# Designing an antibody Fv against an AgmX/PglI C-terminal domain-containing protein

The target is an AgmX/PglI C-terminal domain-containing protein from Myxococcota: MRTLALSALLLALPLGASAQATEIQETLRQAHPAIRACVERSVAAGEQPADRVDVMTRIEPSGRVSEARVSRPEAHPRFARCVESAVERLRFPRQAEAVTVRFPLWTAPRH

The starting antibody Fv, numbered sequentially along each chain: VH: QVQLVETGGGLVQPGGSLRLSCEASEITFSDHFMTWVRQAPGKGLEWVSLIFPDGDPVLSDSLKGRFTVSRDNSKNTMNLEMNSLRAGDTAVYYCARVQAGYNFYIDVWGQGTTVTVSS VL: AIQLTQSPSSLSASVGDRVTITCQATHDIKKGLNWYQQKPGKAPKLLIYDASNLHTGVPSRFSGSGFGTTFTFTISSLQPEDIATYFCHQSYSISWIFGPGTKVEIK

Folding the sequences together gives this model.
Amino acid sequence: MRTLALSALLLALPLGASAQATEIQETLRQAHPAIRACVERSVAAGEQPADRVDVMTRIEPSGRVSEARVSRPEAHPRFARCVESAVERLRFPRQAEAVTVRFPLWTAPRH
Amino acid sequence: QVQLVETGGGLVQPGGSLRLSCEASEITFSDHFMTWVRQAPGKGLEWVSLIFPDGDPVLSDSLKGRFTVSRDNSKNTMNLEMNSLRAGDTAVYYCARVQAGYNFYIDVWGQGTTVTVSS
Amino acid sequence: AIQLTQSPSSLSASVGDRVTITCQATHDIKKGLNWYQQKPGKAPKLLIYDASNLHTGVPSRFSGSGFGTTFTFTISSLQPEDIATYFCHQSYSISWIFGPGTKVEIK
């Protein structure tokens, strides 16, 4: 049986080790279980999301997300919309100014 | 403090239908995944369904086709429609709020509503 | 699908004893295991999430550990109010499942 290894995928998010990156990375972890659910739903619907996608996230000074985009959404439209929605619901710590964060997601690699 | 209240339980005949409702007191209801969990008399906990904040449902495999879950974020409610009920569906049904750490966990449970399916 | 077992299925211990419950998963679930307490006639209550994190307001005598397929829940000094059934729960992947439960009683 092929189990989706989402925690390994999400542990590989390379935001760096700075104090600011650490706060953002902590908040992004809150979306990890939702993103795993997105992958499982996408596979159940017959999609095969790419092994890796990029997510662009714009964080407003309030900490709200104003935009989230998954790369190549036409290849996996249900997955992309699901992930974008999960990220859009995050509430980041307040920022001095708007910040754009890009991070990779590895979908479950074959094991 | 968040409170979840289930309603709609009762006595129903096999083959019948029932609709359970869960009302949440939290103003951030639309931000959360929600779940239904049931417990047959003297038995353990059994996951029934998960519903995404946007209303996309997931049912346990054994209940697909008979049960449907939905939510109305404007009313802070989640519903479980149960059809083709069997004696094995007799249980206390809990609605519950889902939180996220590295994984999901259930941090708030309702007190449950009892469904009895008797022939 | 992922399956969970718990051992023991029941136990009886004295006040002050250390109690240990084990949960085994058939698949690697990383830290995706939670522990709930259910007292007779009551709804379950979260104790531990992500294998080892103590939920807010839960007494420090409760702890959890594990990663992968084997997880342990410990009550360091059993109290009379800890009479309950304890359930593990995998939430690493959809198709969540609860363990069968461990009933804890006082001698």

All structures and outcomes here are computed rather than measured, with changes in binding reflecting how a structure prediction model scores each variant's interface.

## CDR-H2 and the light-chain loops

We begin with heavy-chain Asp56→Leu, in CDR-H2, which comes out behind in the prediction. The aspartate lies against target Arg41 and forms a salt bridge with it. Leucine is similar in shape but has no charge, and the model no longer places the antibody with confidence. Arg41 may prefer an acidic neighbor.

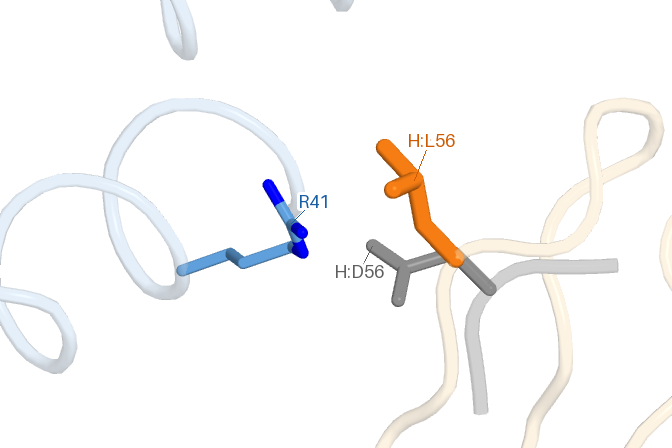
Heavy-chain Asp56→Leu beside target Arg41, with the old side chain in gray, the new one in orange and the target in blue. The close-ups each come from a single predicted structure, whose polar contacts are dashed; the description keeps to bonds found in a majority of the models.

Next is light-chain Tyr92→Trp, in CDR-L3, and it is predicted to be harmless. Tyrosine rests on target Arg36 and makes a backbone hydrogen bond to it. Tryptophan keeps the packing, though the hydrogen bond drops out. Either flat ring seems to suit the arginine, and the starting design remains the current lead.

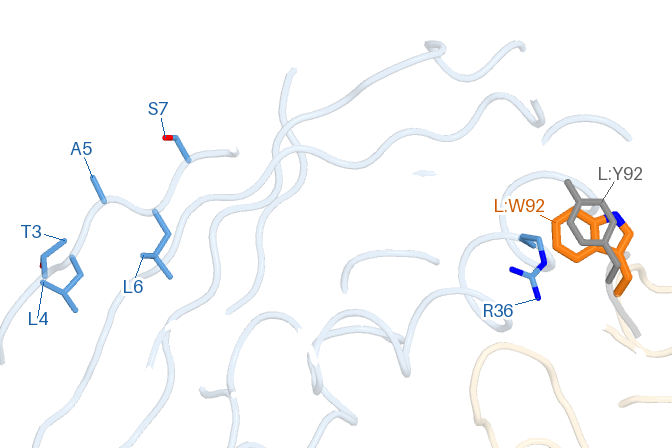
Light-chain Tyr92→Trp with target Arg36 and the stretch from Thr3 to Ser7.

Heavy-chain Phe52→Lys is expected to hurt badly. This CDR-H2 ring nestles against target Ala37, Arg41 and Cys82, and with lysine no reliable pose emerges. We have traded a broad hydrophobic face for a flexible chain, and probably put a positive charge beside an arginine as well.

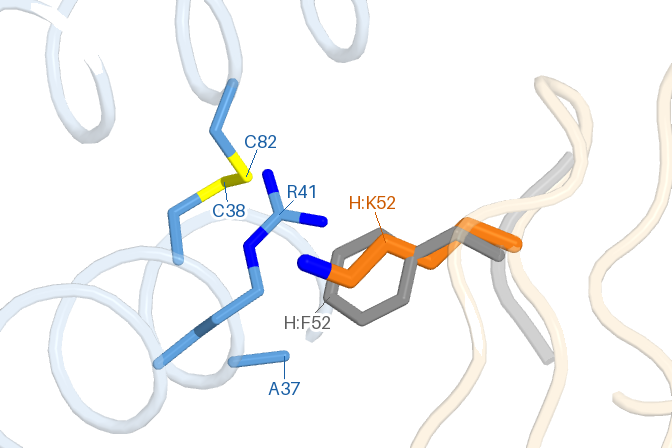
Heavy-chain Phe52→Lys, overlaid on the earlier pose, with target Ala37, Cys38, Arg41 and Cys82.

Now take three substitutions together: heavy-chain Gln99→Arg in CDR-H3, light-chain Asn53→Arg in CDR-L2, and light-chain Tyr92→Trp again. This variant is superior by the score and becomes the current lead, carrying all three forward.

Neither arginine makes steady contact with the target, and nor did the residues they replace. The tryptophan leans on target Arg36 without the backbone hydrogen bond, and now also reaches target Thr3 and Ala5. Since it made no real difference alone, the contacts leave the gain largely unexplained.

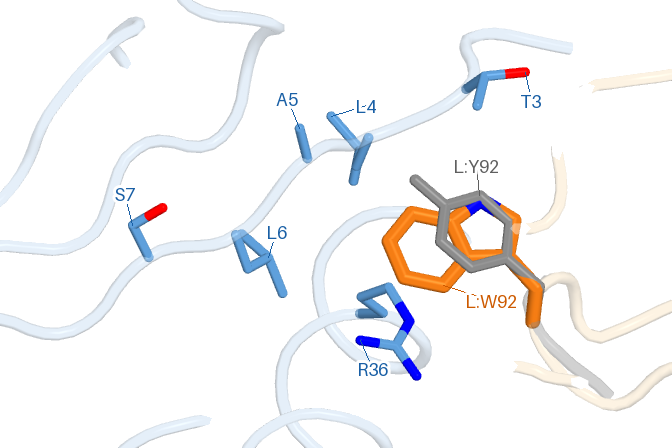
Light-chain Tyr92→Trp in the triple variant, with target Arg36 and Thr3 through Ser7.

## Heavy-chain rings and acidic side chains

The next variant combines heavy-chain Ser30→Asp, Asp56→Glu and Phe104→Trp, and it comes out far behind in the prediction. In the current lead, Ser30 of CDR-H1 grazes target Arg89, Asp56 pairs with target Arg41, and Phe104 of CDR-H3 covers target Pro33 and Ala34. Afterward the docking is too uncertain to read. A larger ring might crowd that proline and alanine, but we cannot separate the three effects.

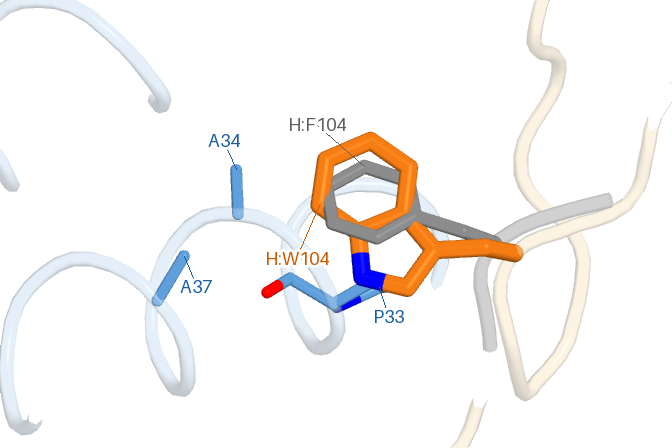
Heavy-chain Phe104→Trp with target Pro33, Ala34 and Ala37.

With heavy-chain Phe52→Leu, the design is markedly inferior by the score. Leucine preserves the hydrophobic character of the side chain facing target Ala37, Arg41 and Cys82, yet the complex again has no dependable pose. Taken with the lysine result, this suggests that the size and flatness of the ring matter here.

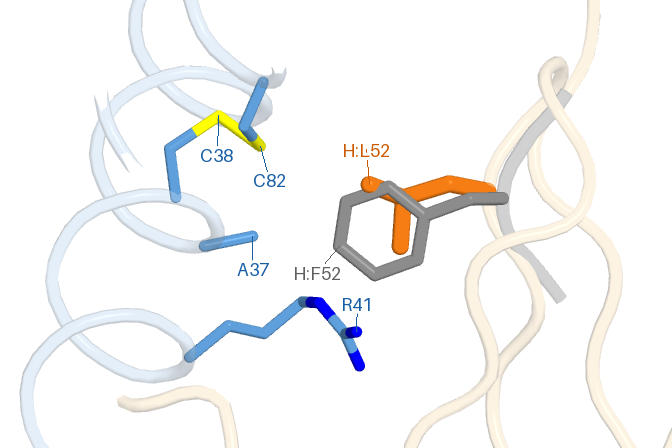
Heavy-chain Phe52→Leu with target Ala37, Cys38, Arg41 and Cys82.

What about heavy-chain Asp56→Glu by itself? It is predicted to be helpful, and it joins the current lead. Glutamate still lies along target Arg41, although the salt bridge is no longer seen, and heavy-chain Phe33 gains a contact with target Ala37.

So that particular bridge appears dispensable. Perhaps the extra methylene lets the loop settle differently while keeping a negative charge nearby, which leucine could not do. The earlier triple variant's loss now points toward its other substitutions, or toward the combination.

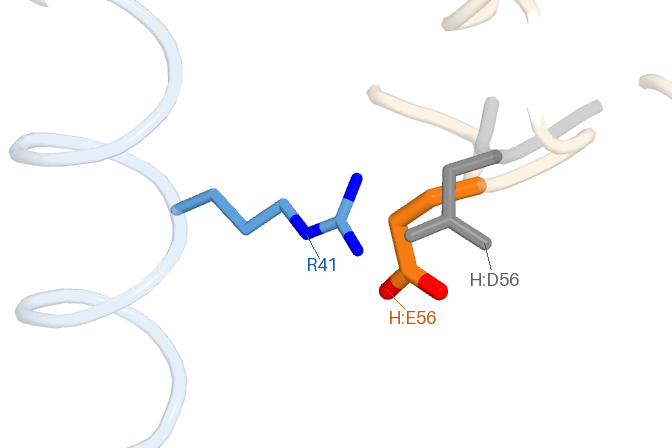
Heavy-chain Asp56→Glu beside target Arg41.

## CDR-H3 and neighboring loops

Heavy-chain Asp54→Thr and Ala100→Tyr, together with light-chain Ile94→Val, are predicted to be very harmful. Beforehand, Asp54 of CDR-H2 forms a salt bridge with target Arg41, Ala100 of CDR-H3 just brushes target Gln30 and Pro33, and Ile94 of CDR-L3 has a backbone hydrogen bond to target Glu40. The variant cannot be placed reliably. Losing the charge or forcing a ring into an alanine's space could each be responsible, and the valine is not ruled out.

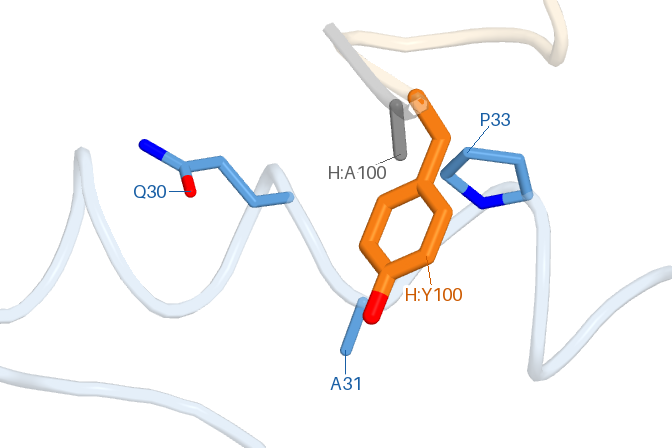
Heavy-chain Ala100→Tyr, overlaid on the earlier pose, with target Gln30, Ala31 and Pro33.

Another combination brings in heavy-chain Ala100→Ser and Tyr102→Asp with light-chain Trp92→Tyr. In the prediction it falls well behind. Ala100 has only its light touch on the target, and Trp92 sits on target Arg36, here with a backbone hydrogen bond. Tyr102 does more: it hydrogen-bonds to target Glu26, lies against target Arg29 and makes a backbone hydrogen bond to Arg36.

The new pose is uncertain. Aspartate removes the ring and could repel Glu26, making it a plausible cause, though it is not tested alone.

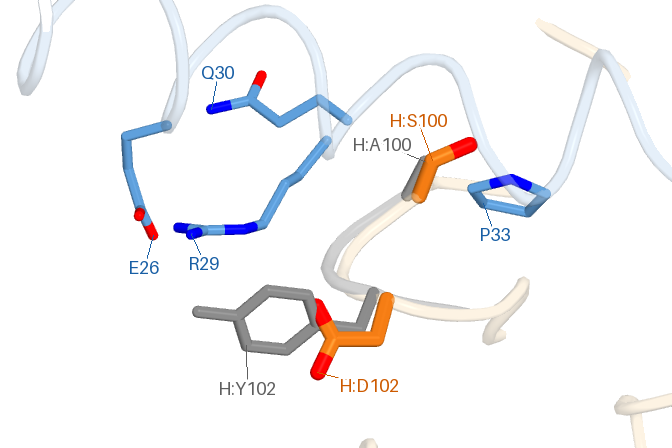
Heavy-chain Tyr102→Asp and Ala100→Ser, overlaid on the earlier pose, with target Glu26, Arg29, Gln30 and Pro33.

One residue along CDR-H3, heavy-chain Asn103→Arg is expected to hurt a great deal. Asparagine hydrogen-bonds to target Arg36, and its amide oxygen is a natural acceptor for that side chain. Arginine offers donors, extra length and a like charge, which may be why the model finds no convincing complex.

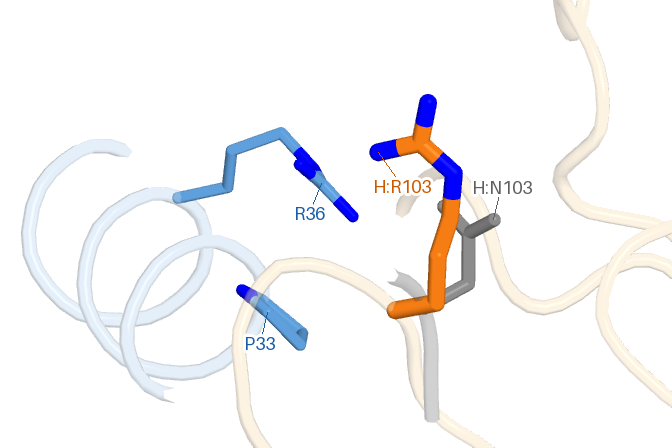
Heavy-chain Asn103→Arg, overlaid on the earlier pose, with target Pro33 and Arg36.

## The CDR-H1, CDR-H2 and CDR-L3 side of the interface

Heavy-chain Pro53→Gln, in CDR-H2, is inferior by the score. Proline tucks against target Arg89. With glutamine the antibody adopts a different pose, in which this residue only skims target Ala12. A longer, polar side chain may be a poor match for the original spot.

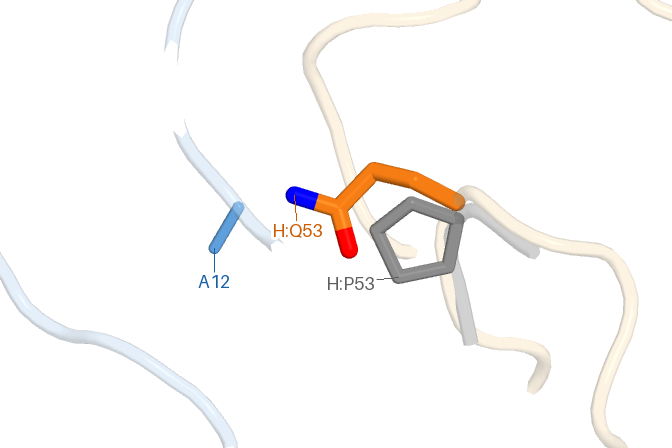
Heavy-chain Pro53→Gln near target Ala12, with the earlier binder overlaid on the new pose.

For heavy-chain Phe33→Leu, in CDR-H1, the prediction puts the variant far behind. The phenylalanine spans target Ala34 and Ala37, neighbors on one face of a helix. Their small side chains leave a shallow surface that a ring can cover. Leucine presumably covers it less well, and confidence in the pose is lost.

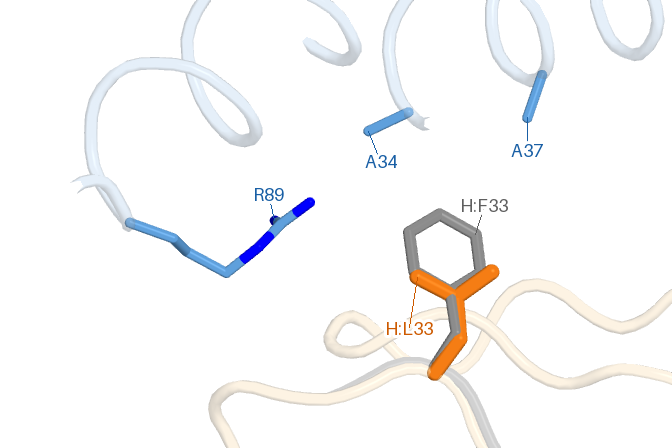
Heavy-chain Phe33→Leu, overlaid on the earlier pose, with target Ala34, Ala37 and Arg89.

Then come heavy-chain Asp31→Gln and Asn103→Lys with light-chain Ile94→Leu, a set predicted to be strongly harmful. In the current lead, Asp31 of CDR-H1 forms a salt bridge with target Arg91, Asn103 hydrogen-bonds to target Arg36, and Ile94 has its backbone bond to target Glu40. No trustworthy pose remains. Removing an acid and adding a base both seem ill-suited to this arginine-rich surface, and the lysine echoes the arginine result at 103, but the blame cannot be divided.

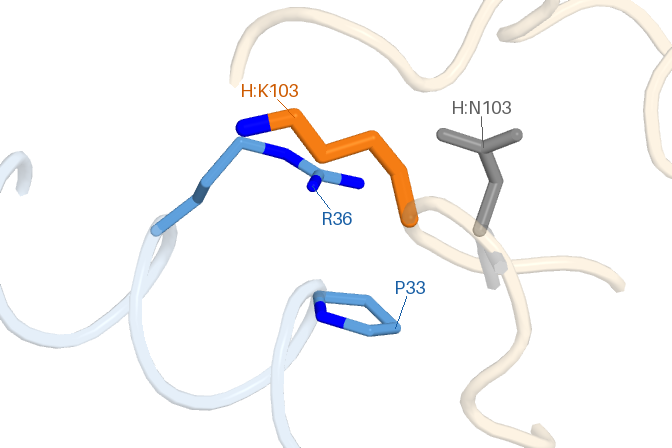
Heavy-chain Asn103→Lys, overlaid on the earlier pose, with target Pro33 and Arg36.

Reversing an earlier substitution, light-chain Trp92→Tyr, leaves the design about level by the score. Both residues pack against target Arg36 and make the backbone hydrogen bond to it. The current lead keeps tryptophan, but the two rings look interchangeable. This hints that the earlier gain owed more to one or both of the accompanying arginines.

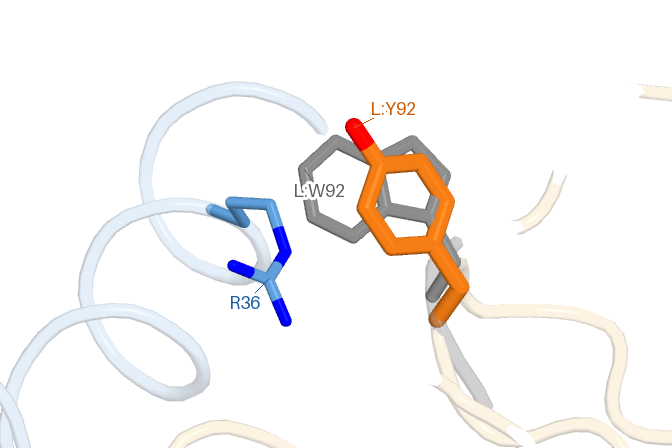
Light-chain Trp92→Tyr beside target Arg36.

Light-chain Ile94→Arg is expected to hurt severely. Isoleucine's backbone hydrogen-bonds to target Glu40, and you might imagine an arginine adding a salt bridge there. Instead, the model cannot settle on a pose. Target Ala37 and Arg41 are also close, so a long, charged side chain may be crowded or repelled.

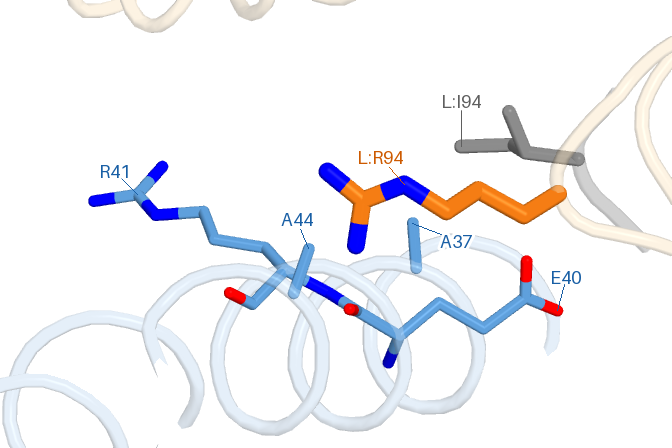
Light-chain Ile94→Arg, overlaid on the earlier pose, with target Ala37, Glu40, Arg41 and Ala44.

Heavy-chain Pro53→Val comes out ahead in the prediction and is carried forward. Valine keeps proline's contact with target Arg89 and adds one with target Ser85. Nearby on the heavy chain, Ser30 gains a backbone hydrogen bond to Arg89, Glu56 gains one to target Arg41, and Phe52 reaches target Cys38, while Phe33 lets go of target Ala37. Unlike glutamine, valine is compact and nonpolar, which may let it fill this spot while freeing the loop from proline's constraint.

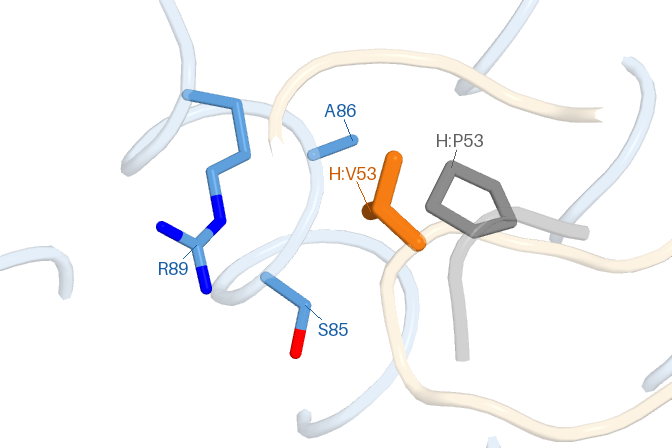
Heavy-chain Pro53→Val with target Ser85, Ala86 and Arg89.

## What this target wants from a binder

The best design overall carries heavy-chain Pro53→Val, Asp56→Glu and Gln99→Arg, with light-chain Asn53→Arg and Tyr92→Trp. It is far superior to the start by the score, and its predicted interface is moderately confident.

Its sequence is: VH: QVQLVETGGGLVQPGGSLRLSCEASEITFSDHFMTWVRQAPGKGLEWVSLIFVDGEPVLSDSLKGRFTVSRDNSKNTMNLEMNSLRAGDTAVYYCARVRAGYNFYIDVWGQGTTVTVSS VL: AIQLTQSPSSLSASVGDRVTITCQATHDIKKGLNWYQQKPGKAPKLLIYDASRLHTGVPSRFSGSGFGTTFTFTISSLQPEDIATYFCHQSWSISWIFGPGTKVEIK

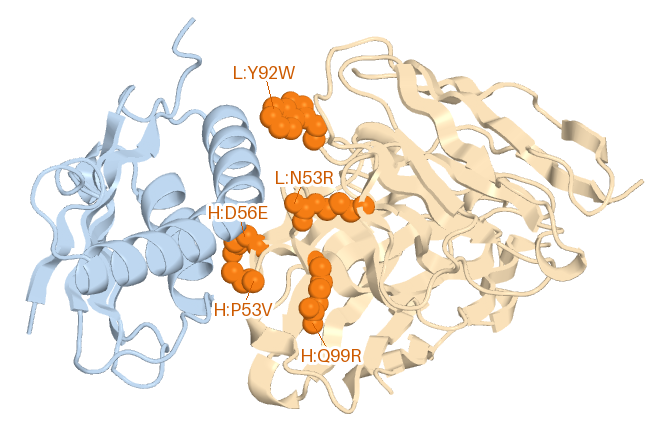
The whole final complex, with the target in pale blue, the antibody in pale orange and the side chains that differ from the start as orange spheres.

The predictions favor aromatic rings over the target's small helical residues. Heavy-chain Phe52 covers target Ala37, Cys38, Arg41 and Cys82, and heavy-chain Phe33 covers target Ala34; leucine is a poor stand-in for either. Heavy-chain Phe104 on target Pro33 and Ala34, and Tyr102 on target Arg29, fit that pattern, though they are changed only in combinations.

Around the target's arginines, the predictions favor acids and hydrogen-bond acceptors. On the heavy chain, that means Glu56 beside target Arg41 and Asn103 at target Arg36. Heavy-chain Asp54 pairs with target Arg41 and Arg81, and Asp31 with target Arg91, although neither is tested alone. Compact nonpolar residues suit heavy-chain position 53, against target Ser85 and Arg89, and light-chain position 94, by target Ala37 and Glu40. Light-chain position 92 accepts either tyrosine or tryptophan.

What the predictions disfavor is shrinking the contact rings, putting leucine at heavy-chain 56 or glutamine at heavy-chain 53, and placing positive charge at heavy-chain 52 or 103 or light-chain 94. The added arginines that survive both sit where they make no steady contact with the target.